# Mutations in a nanobody against an anti-sigma factor antagonist

Target, an anti-sigma factor antagonist from Streptomycetaceae (possibly a single domain): MPFPQLTVHRHDRRNRVLITLAGEIDLESAPLVSISLERCRHDGIRIVDVDLTSVTFCDCSGLNVFLDAAQKTTAAGGTLRLHHPPPTLGRLLDLTGCGFLLLGPPPGHLAPPIGDVPAPTAESPPHRPVPLDSILSGDTR

Starting nanobody: QVQLVESGGGLVQAGGSLRLSCAASGSTIGDYSSGWYRQAPGKQRELVAAISPTGYIRYADSVKGRFTLSRDNAKNTVYLQMNSLKPEDTAVYYCNVLADDPYWGQGTQVTVSS

This is the structural model for those sequences.
Amino acid sequence: MPFPQLTVHRHDRRNRVLITLAGEIDLESAPLVSISLERCRHDGIRIVDVDLTSVTFCDCSGLNVFLDAAQKTTAAGGTLRLHHPPPTLGRLLDLTGCGFLLLGPPPGHLAPPIGDVPAPTAESPPHRPVPLDSILSGDTR
Amino acid sequence: QVQLVESGGGLVQAGGSLRLSCAASGSTIGDYSSGWYRQAPGKQRELVAAISPTGYIRYADSVKGRFTLSRDNAKNTVYLQMNSLKPEDTAVYYCNVLADDPYWGQGTQVTVSS
């Protein structure tokens, strides 16, 4: 029996949105995530938070959707952050060095690793990007 | 507005146990996803455990089997029971709630000595 692979729930408030995902993100379901995030950008939403607590699996298809959406959101002057990633996505973020780009910001820069360089650039997993803001001053990515 | 107060941190010997509490006010914690992150000096913050509004719970691989996350909706509090503690668990632990904004507590220090 086909099972619901992924559900998407959108919670708007002012110029921000919380997208809650539940289920599995893979090649077949990733387009639903992509469309949902693109719609937020088209609607003028600047601040996008994605709740992954109920996501049981996320592979490279999902990672690529989030990276693309984050780049587009940042280019439009906003932020996209992932919260509570499943272990599979957490490992992909660690291996690619893209974690700081997509994860929620540290609490008010309470203990950022200070290299005294505001190294605030995004990193792309398939190639060596210039370093993005690692611990972004201003508590943002 | 949502306010989160963490407590229960401290110094403990390896193999010991601690229970962290995150008491929320200004929001019904059961309506939102919440969890615990930790950050050791010189390292990036990492997710330790999280719970969804429906009660689905996630753990980091490094703590699975040793830590237990629970939520008491009547007390509006999320708990992290940490057993079999290791020196590498030493960090500041932060509670997090994903309401209309992501909210964070101020952090509580956990130090595990050898």

The target site spans strand residues, including Arg13, Arg16, Asp51 and His83, and the loops Leu52–Val55, His84–Pro86 and Gly104–Pro107. Numbering is sequential along each chain, not by an antibody scheme.

All structures are modeled, and every effect on binding is a prediction drawn from them. Each variant is compared with the baseline, the leading design at that point, initially the starting nanobody.

## p.Pro53Phe

The CDR2 mutation p.Pro53Phe ranks far lower. Binder Pro53 has no consistent target contact, yet the variant cannot be placed reliably. Contacts do not explain this, although proline may help shape the loop.

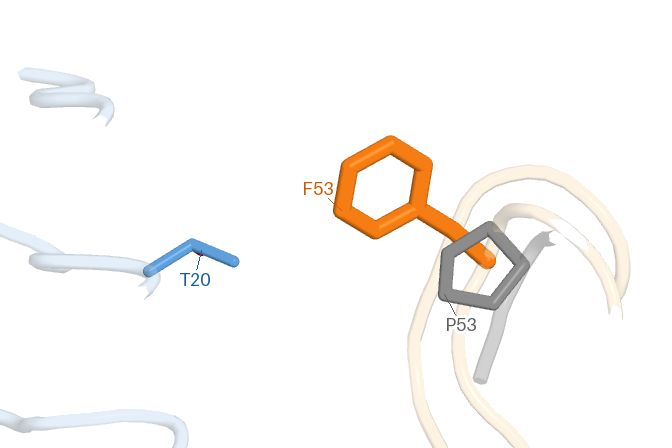
The p.Pro53Phe site and target Thr20, with the old side chain gray, the new one orange and target residues blue. Only one of the repeated predictions is pictured each time, with dashes for its possible hydrogen bonds; the description keeps to bonds found in a majority of the models.

## p.Asn96His

In CDR3, p.Asn96His leaves the ranking essentially unchanged and is not retained. Histidine keeps the asparagine's hydrogen bond to target His84 and also rests against His83. The pose shifts, and binder Leu98 exchanges target His84 for Leu18, so gains and losses may cancel.

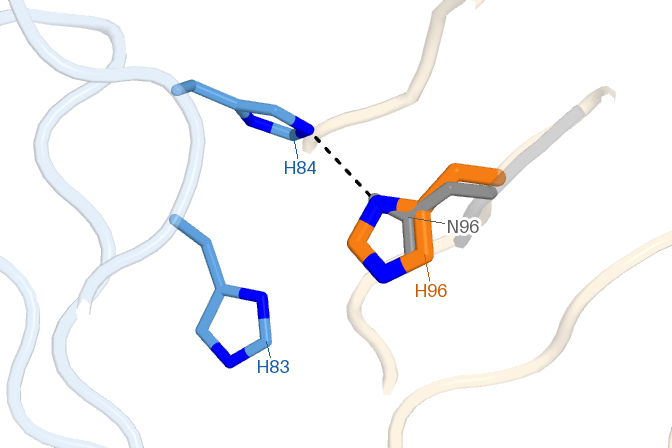
The p.Asn96His mutation with target His83 and His84.

## p.Arg58Gln

The CDR2 change p.Arg58Gln is computed to be unfavorable. Binder Arg58 hydrogen-bonds to the backbone of target Leu52, Thr53, Val55 and His84, bridging two loops. Glutamine instead meets target Leu101 in a different pose. Being shorter and neutral, it probably cannot maintain the bridge.

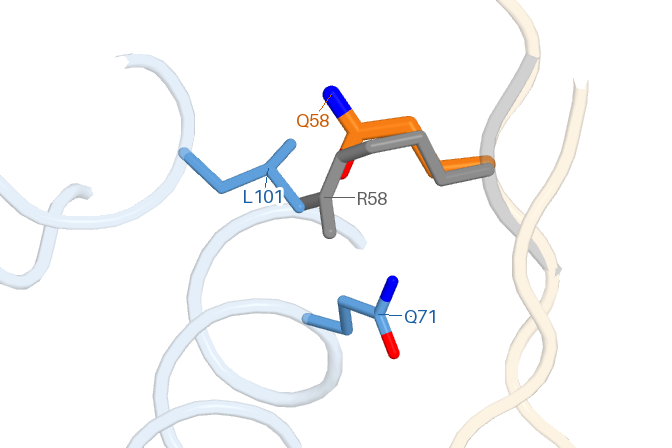
The p.Arg58Gln mutation with target Gln71 and Leu101, the old binder superposed on the new pose.

## p.Ser33Lys/p.Arg58Lys

Together, p.Ser33Lys/p.Arg58Lys are far inferior by the score, and no dependable complex emerges. In the baseline, Ser33 of CDR1 hydrogen-bonds to target Asp51 and Thr53. Lysine may be too long for that space, but this variant cannot separate the two mutations.

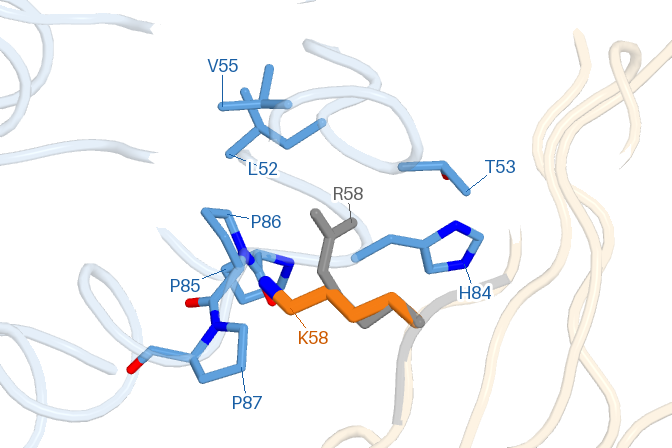
The p.Arg58Lys mutation, superposed on the earlier pose, with target Leu52, Thr53, Val55 and His84–Pro87.

## p.Arg58Lys/p.Asn96His

The pair p.Arg58Lys/p.Asn96His ranks higher and becomes the baseline. Lys58 preserves the arginine's backbone hydrogen bonds, consistent with a long, positive side chain suiting the carbonyls of these loops. His96 hydrogen-bonds to target His83 as well as His84. Elsewhere, binder Arg45 gains a bond to the backbone of target Leu103, and binder Leu98 again trades His84 for Leu18.

His96 alone changes little and Lys58 is untested alone, so the gain may come from lysine or from the combination. The tolerance of Lys58 also points to Lys33 as the likely problem in the preceding variant.

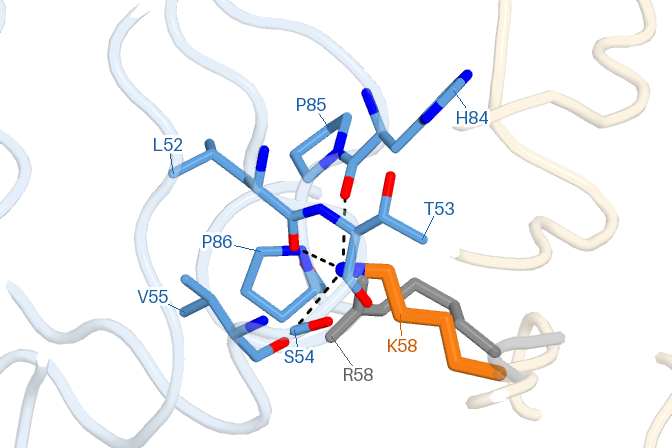
The p.Arg58Lys mutation with target Leu52–Val55 and His84–Pro86.

## p.His96Tyr/p.Leu98Ala

In CDR3, p.His96Tyr/p.Leu98Ala is computed to be strongly unfavorable, leaving the pose unresolved. Baseline His96 engages target His83 and His84, while Leu98 covers Leu18, Asp51 and His83. Tyrosine may crowd the histidines and alanine may leave a gap, but neither effect is isolated.

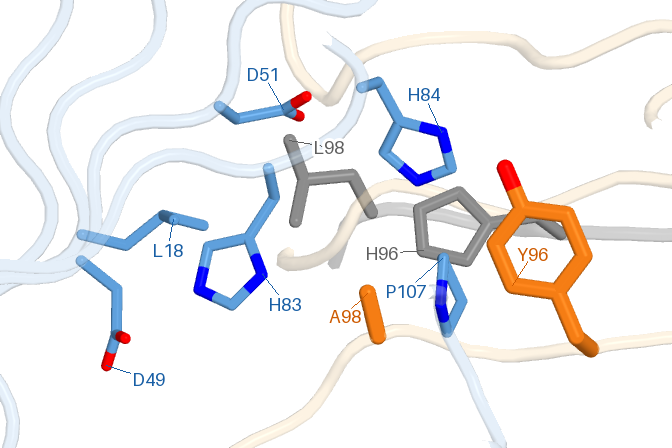
The p.His96Tyr/p.Leu98Ala mutations with target Leu18, Asp49, Asp51, His83, His84 and Pro107.

## p.Lys58Val

With p.Lys58Val, the design ranks much lower. Valine touches only target Pro87, and its side chain cannot donate lysine's hydrogen bonds to the loop backbones. As with glutamine, the loss suggests that position 58 needs reach and positive charge.

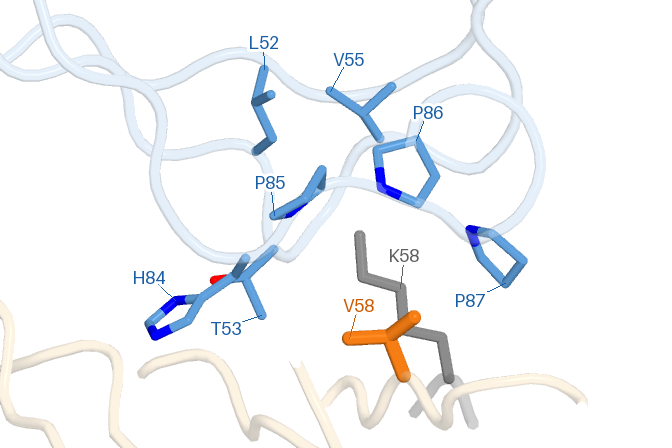
The p.Lys58Val mutation with target Leu52, Thr53, Val55 and His84–Pro87.

## p.Ser33Trp

By the score, p.Ser33Trp is greatly inferior, and its placement is uncertain. The bulky indole replaces a small hydroxyl that bonds to target Asp51 and Thr53. Lack of room would explain both this result and the one involving Lys33.

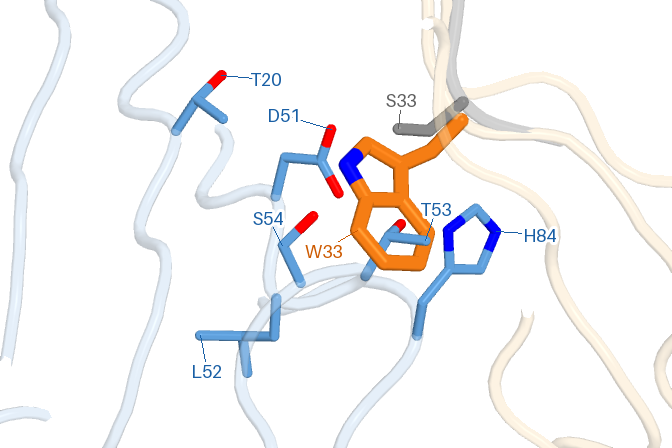
The p.Ser33Trp mutation, superposed on the earlier pose, with target Thr20, Asp51–Ser54 and His84.

## p.Leu98Asn

The mutation p.Leu98Asn ranks lower. Leucine's contacts with target Leu18, Asp51 and His83 give way to a different pose, in which asparagine hydrogen-bonds to target Arg81 and the Leu103 backbone. These bonds apparently do not compensate. Together with the Ala98 variant, this suggests a preference for a sizable nonpolar side chain.

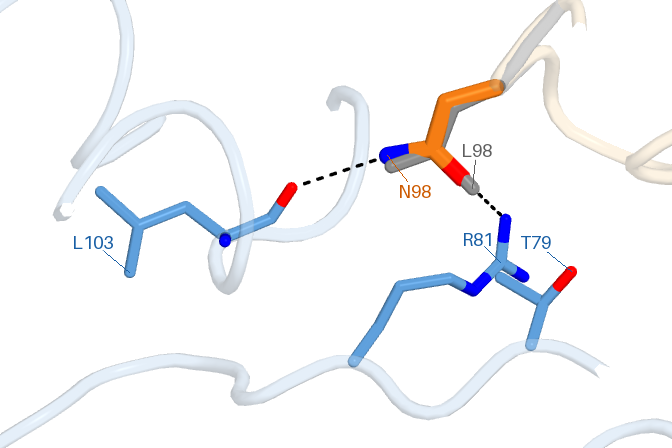
The p.Leu98Asn mutation with target Thr79, Arg81 and Leu103, the old binder superposed on the new pose.

## p.Ile51Val/p.Asp101Asn

The combination p.Ile51Val/p.Asp101Asn is computed to be about neutral, and the baseline stands. In CDR2, either residue at position 51 only grazes target Thr53. In CDR3, Asn101 replaces the aspartate's salt bridge to target Arg16 with a hydrogen bond. That charge therefore seems dispensable, at least alongside Val51.

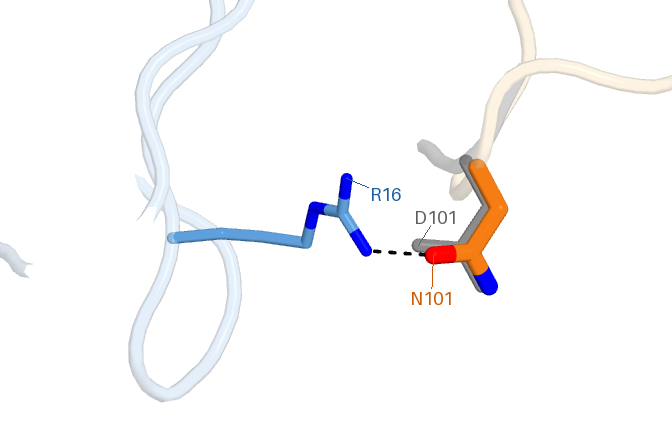
The p.Asp101Asn mutation with target Arg16.

## p.Ser33Asp

A steep fall in rank follows p.Ser33Asp, with no trustworthy pose. Aspartate would put a negative charge beside target Asp51, the serine's hydrogen-bond partner. Repulsion may add to the crowding suspected for lysine and tryptophan.

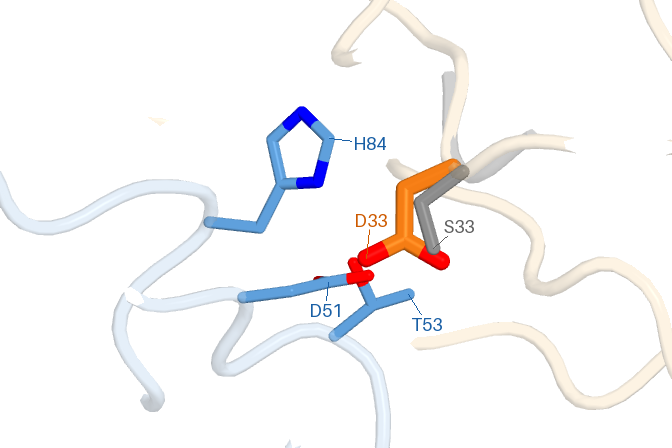
The p.Ser33Asp mutation, superposed on the earlier pose, with target Asp51, Thr53 and His84.

## p.Gly35Asp/p.Asp101Tyr

The variant p.Gly35Asp/p.Asp101Tyr is markedly inferior by the score and yields no settled complex. Gly35 of CDR1 just brushes target His84, where a charged side chain may not fit. Tyr101 gives up the salt bridge to target Arg16, but so does the tolerated Asn101. Crowding at either position is thus plausible, though unproven.

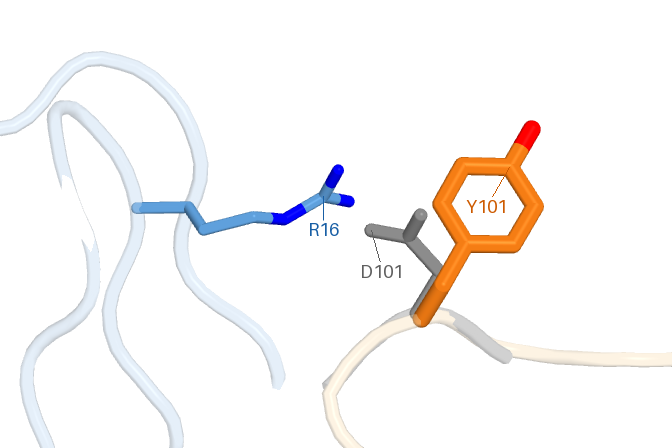
The p.Asp101Tyr mutation, superposed on the earlier pose, with target Arg16.

## p.Ala50Tyr

In CDR2, p.Ala50Tyr is computed to be highly unfavorable, and the model finds no reliable arrangement. The alanine methyl lies against target His84, which binder Tyr37, Leu47 and His96 also contact. An aromatic ring probably overfills this enclosure.

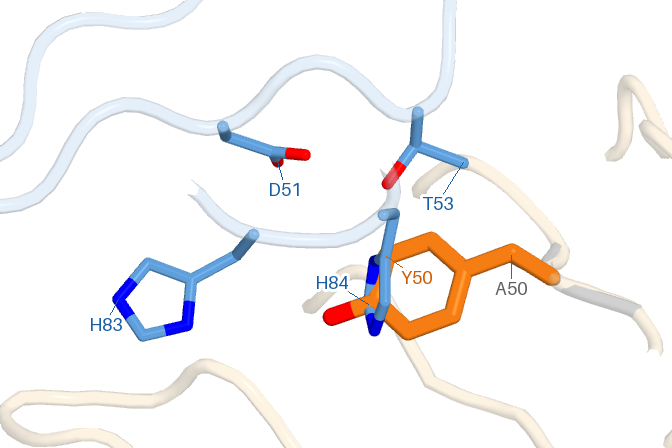
The p.Ala50Tyr mutation, superposed on the earlier pose, with target Asp51, Thr53, His83 and His84.

## p.Tyr56Asp

The CDR2 mutation p.Tyr56Asp is superior by the score and joins Lys58 and His96 in the baseline. Tyrosine lies across target Thr53, Ser54 and Thr56, whereas aspartate hydrogen-bonds to Ser54. A compact acceptor may suit this hydroxyl-rich patch better than a broad ring does.

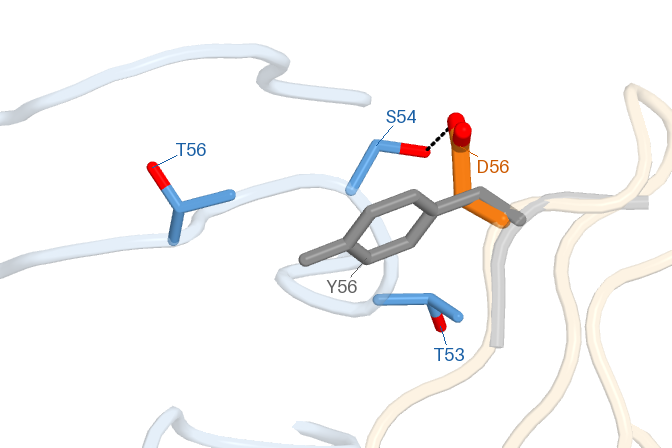
The p.Tyr56Asp mutation with target Thr53, Ser54 and Thr56.

## p.Ser33Gln

With p.Ser33Gln, the design ranks far lower and has no well-defined pose. Glutamine is neutral and can form hydrogen bonds, yet it does not stand in for serine at target Asp51 and Thr53. Every replacement tested here is larger than serine, making size the simplest shared explanation.

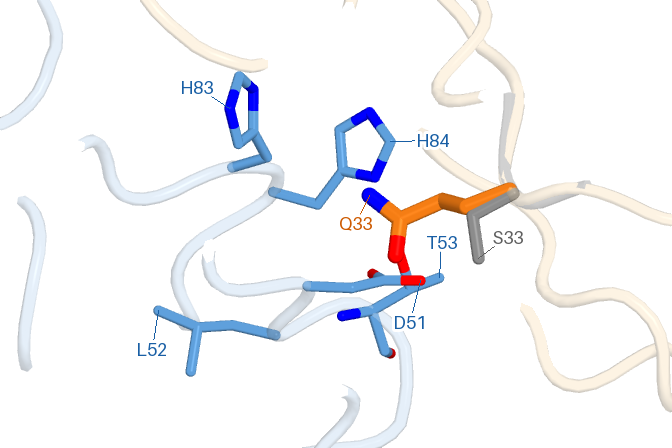
The p.Ser33Gln mutation, superposed on the earlier pose, with target Asp51–Thr53, His83 and His84.

## Final design and target preferences

The highest-ranking design carries p.Tyr56Asp/p.Arg58Lys/p.Asn96His. It ranks far above the starting nanobody, and its interface is predicted with confidence.

Final sequence: QVQLVESGGGLVQAGGSLRLSCAASGSTIGDYSSGWYRQAPGKQRELVAAISPTGDIKYADSVKGRFTLSRDNAKNTVYLQMNSLKPEDTAVYYCHVLADDPYWGQGTQVTVSS

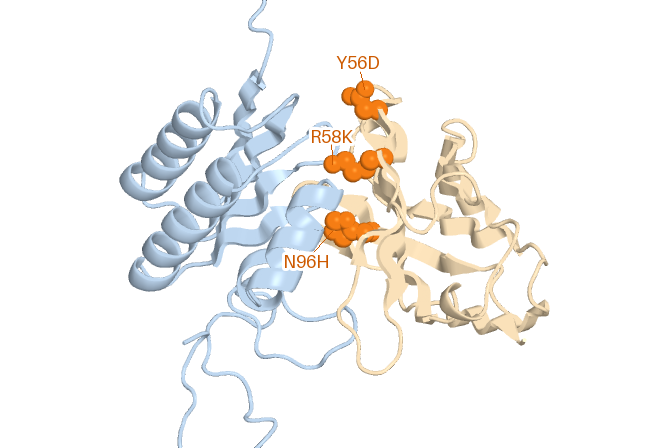
The final complex, with the target pale blue, the binder pale orange and the mutated side chains as orange spheres.

The predictions favor a close fit around target Thr53 and His84. Binder position 58 calls for a long, positive donor to the loop backbones, with lysine in the leading design. Position 33 favors serine against target Asp51 and Thr53, and position 56 favors aspartate beside Ser54. Target His84 is best accommodated by a small Ala50 and a hydrogen-bonding residue at 96, where histidine also engages His83. Leucine suits position 98, over target Leu18.

At the periphery, binder position 101 appears to accept aspartate or asparagine opposite target Arg16. Framework contacts in the final model, including binder Arg45 with the target Leu103–Pro105 backbone and binder Asp61 with target Arg91, remain untested by mutation.

The predictions argue against enlarging binder Ser33 or Ala50, placing a short, neutral residue at 58, and substituting asparagine for Leu98 or phenylalanine for Pro53. They also disfavor Tyr96 with Ala98 and Asp35 with Tyr101, each tested only as a pair.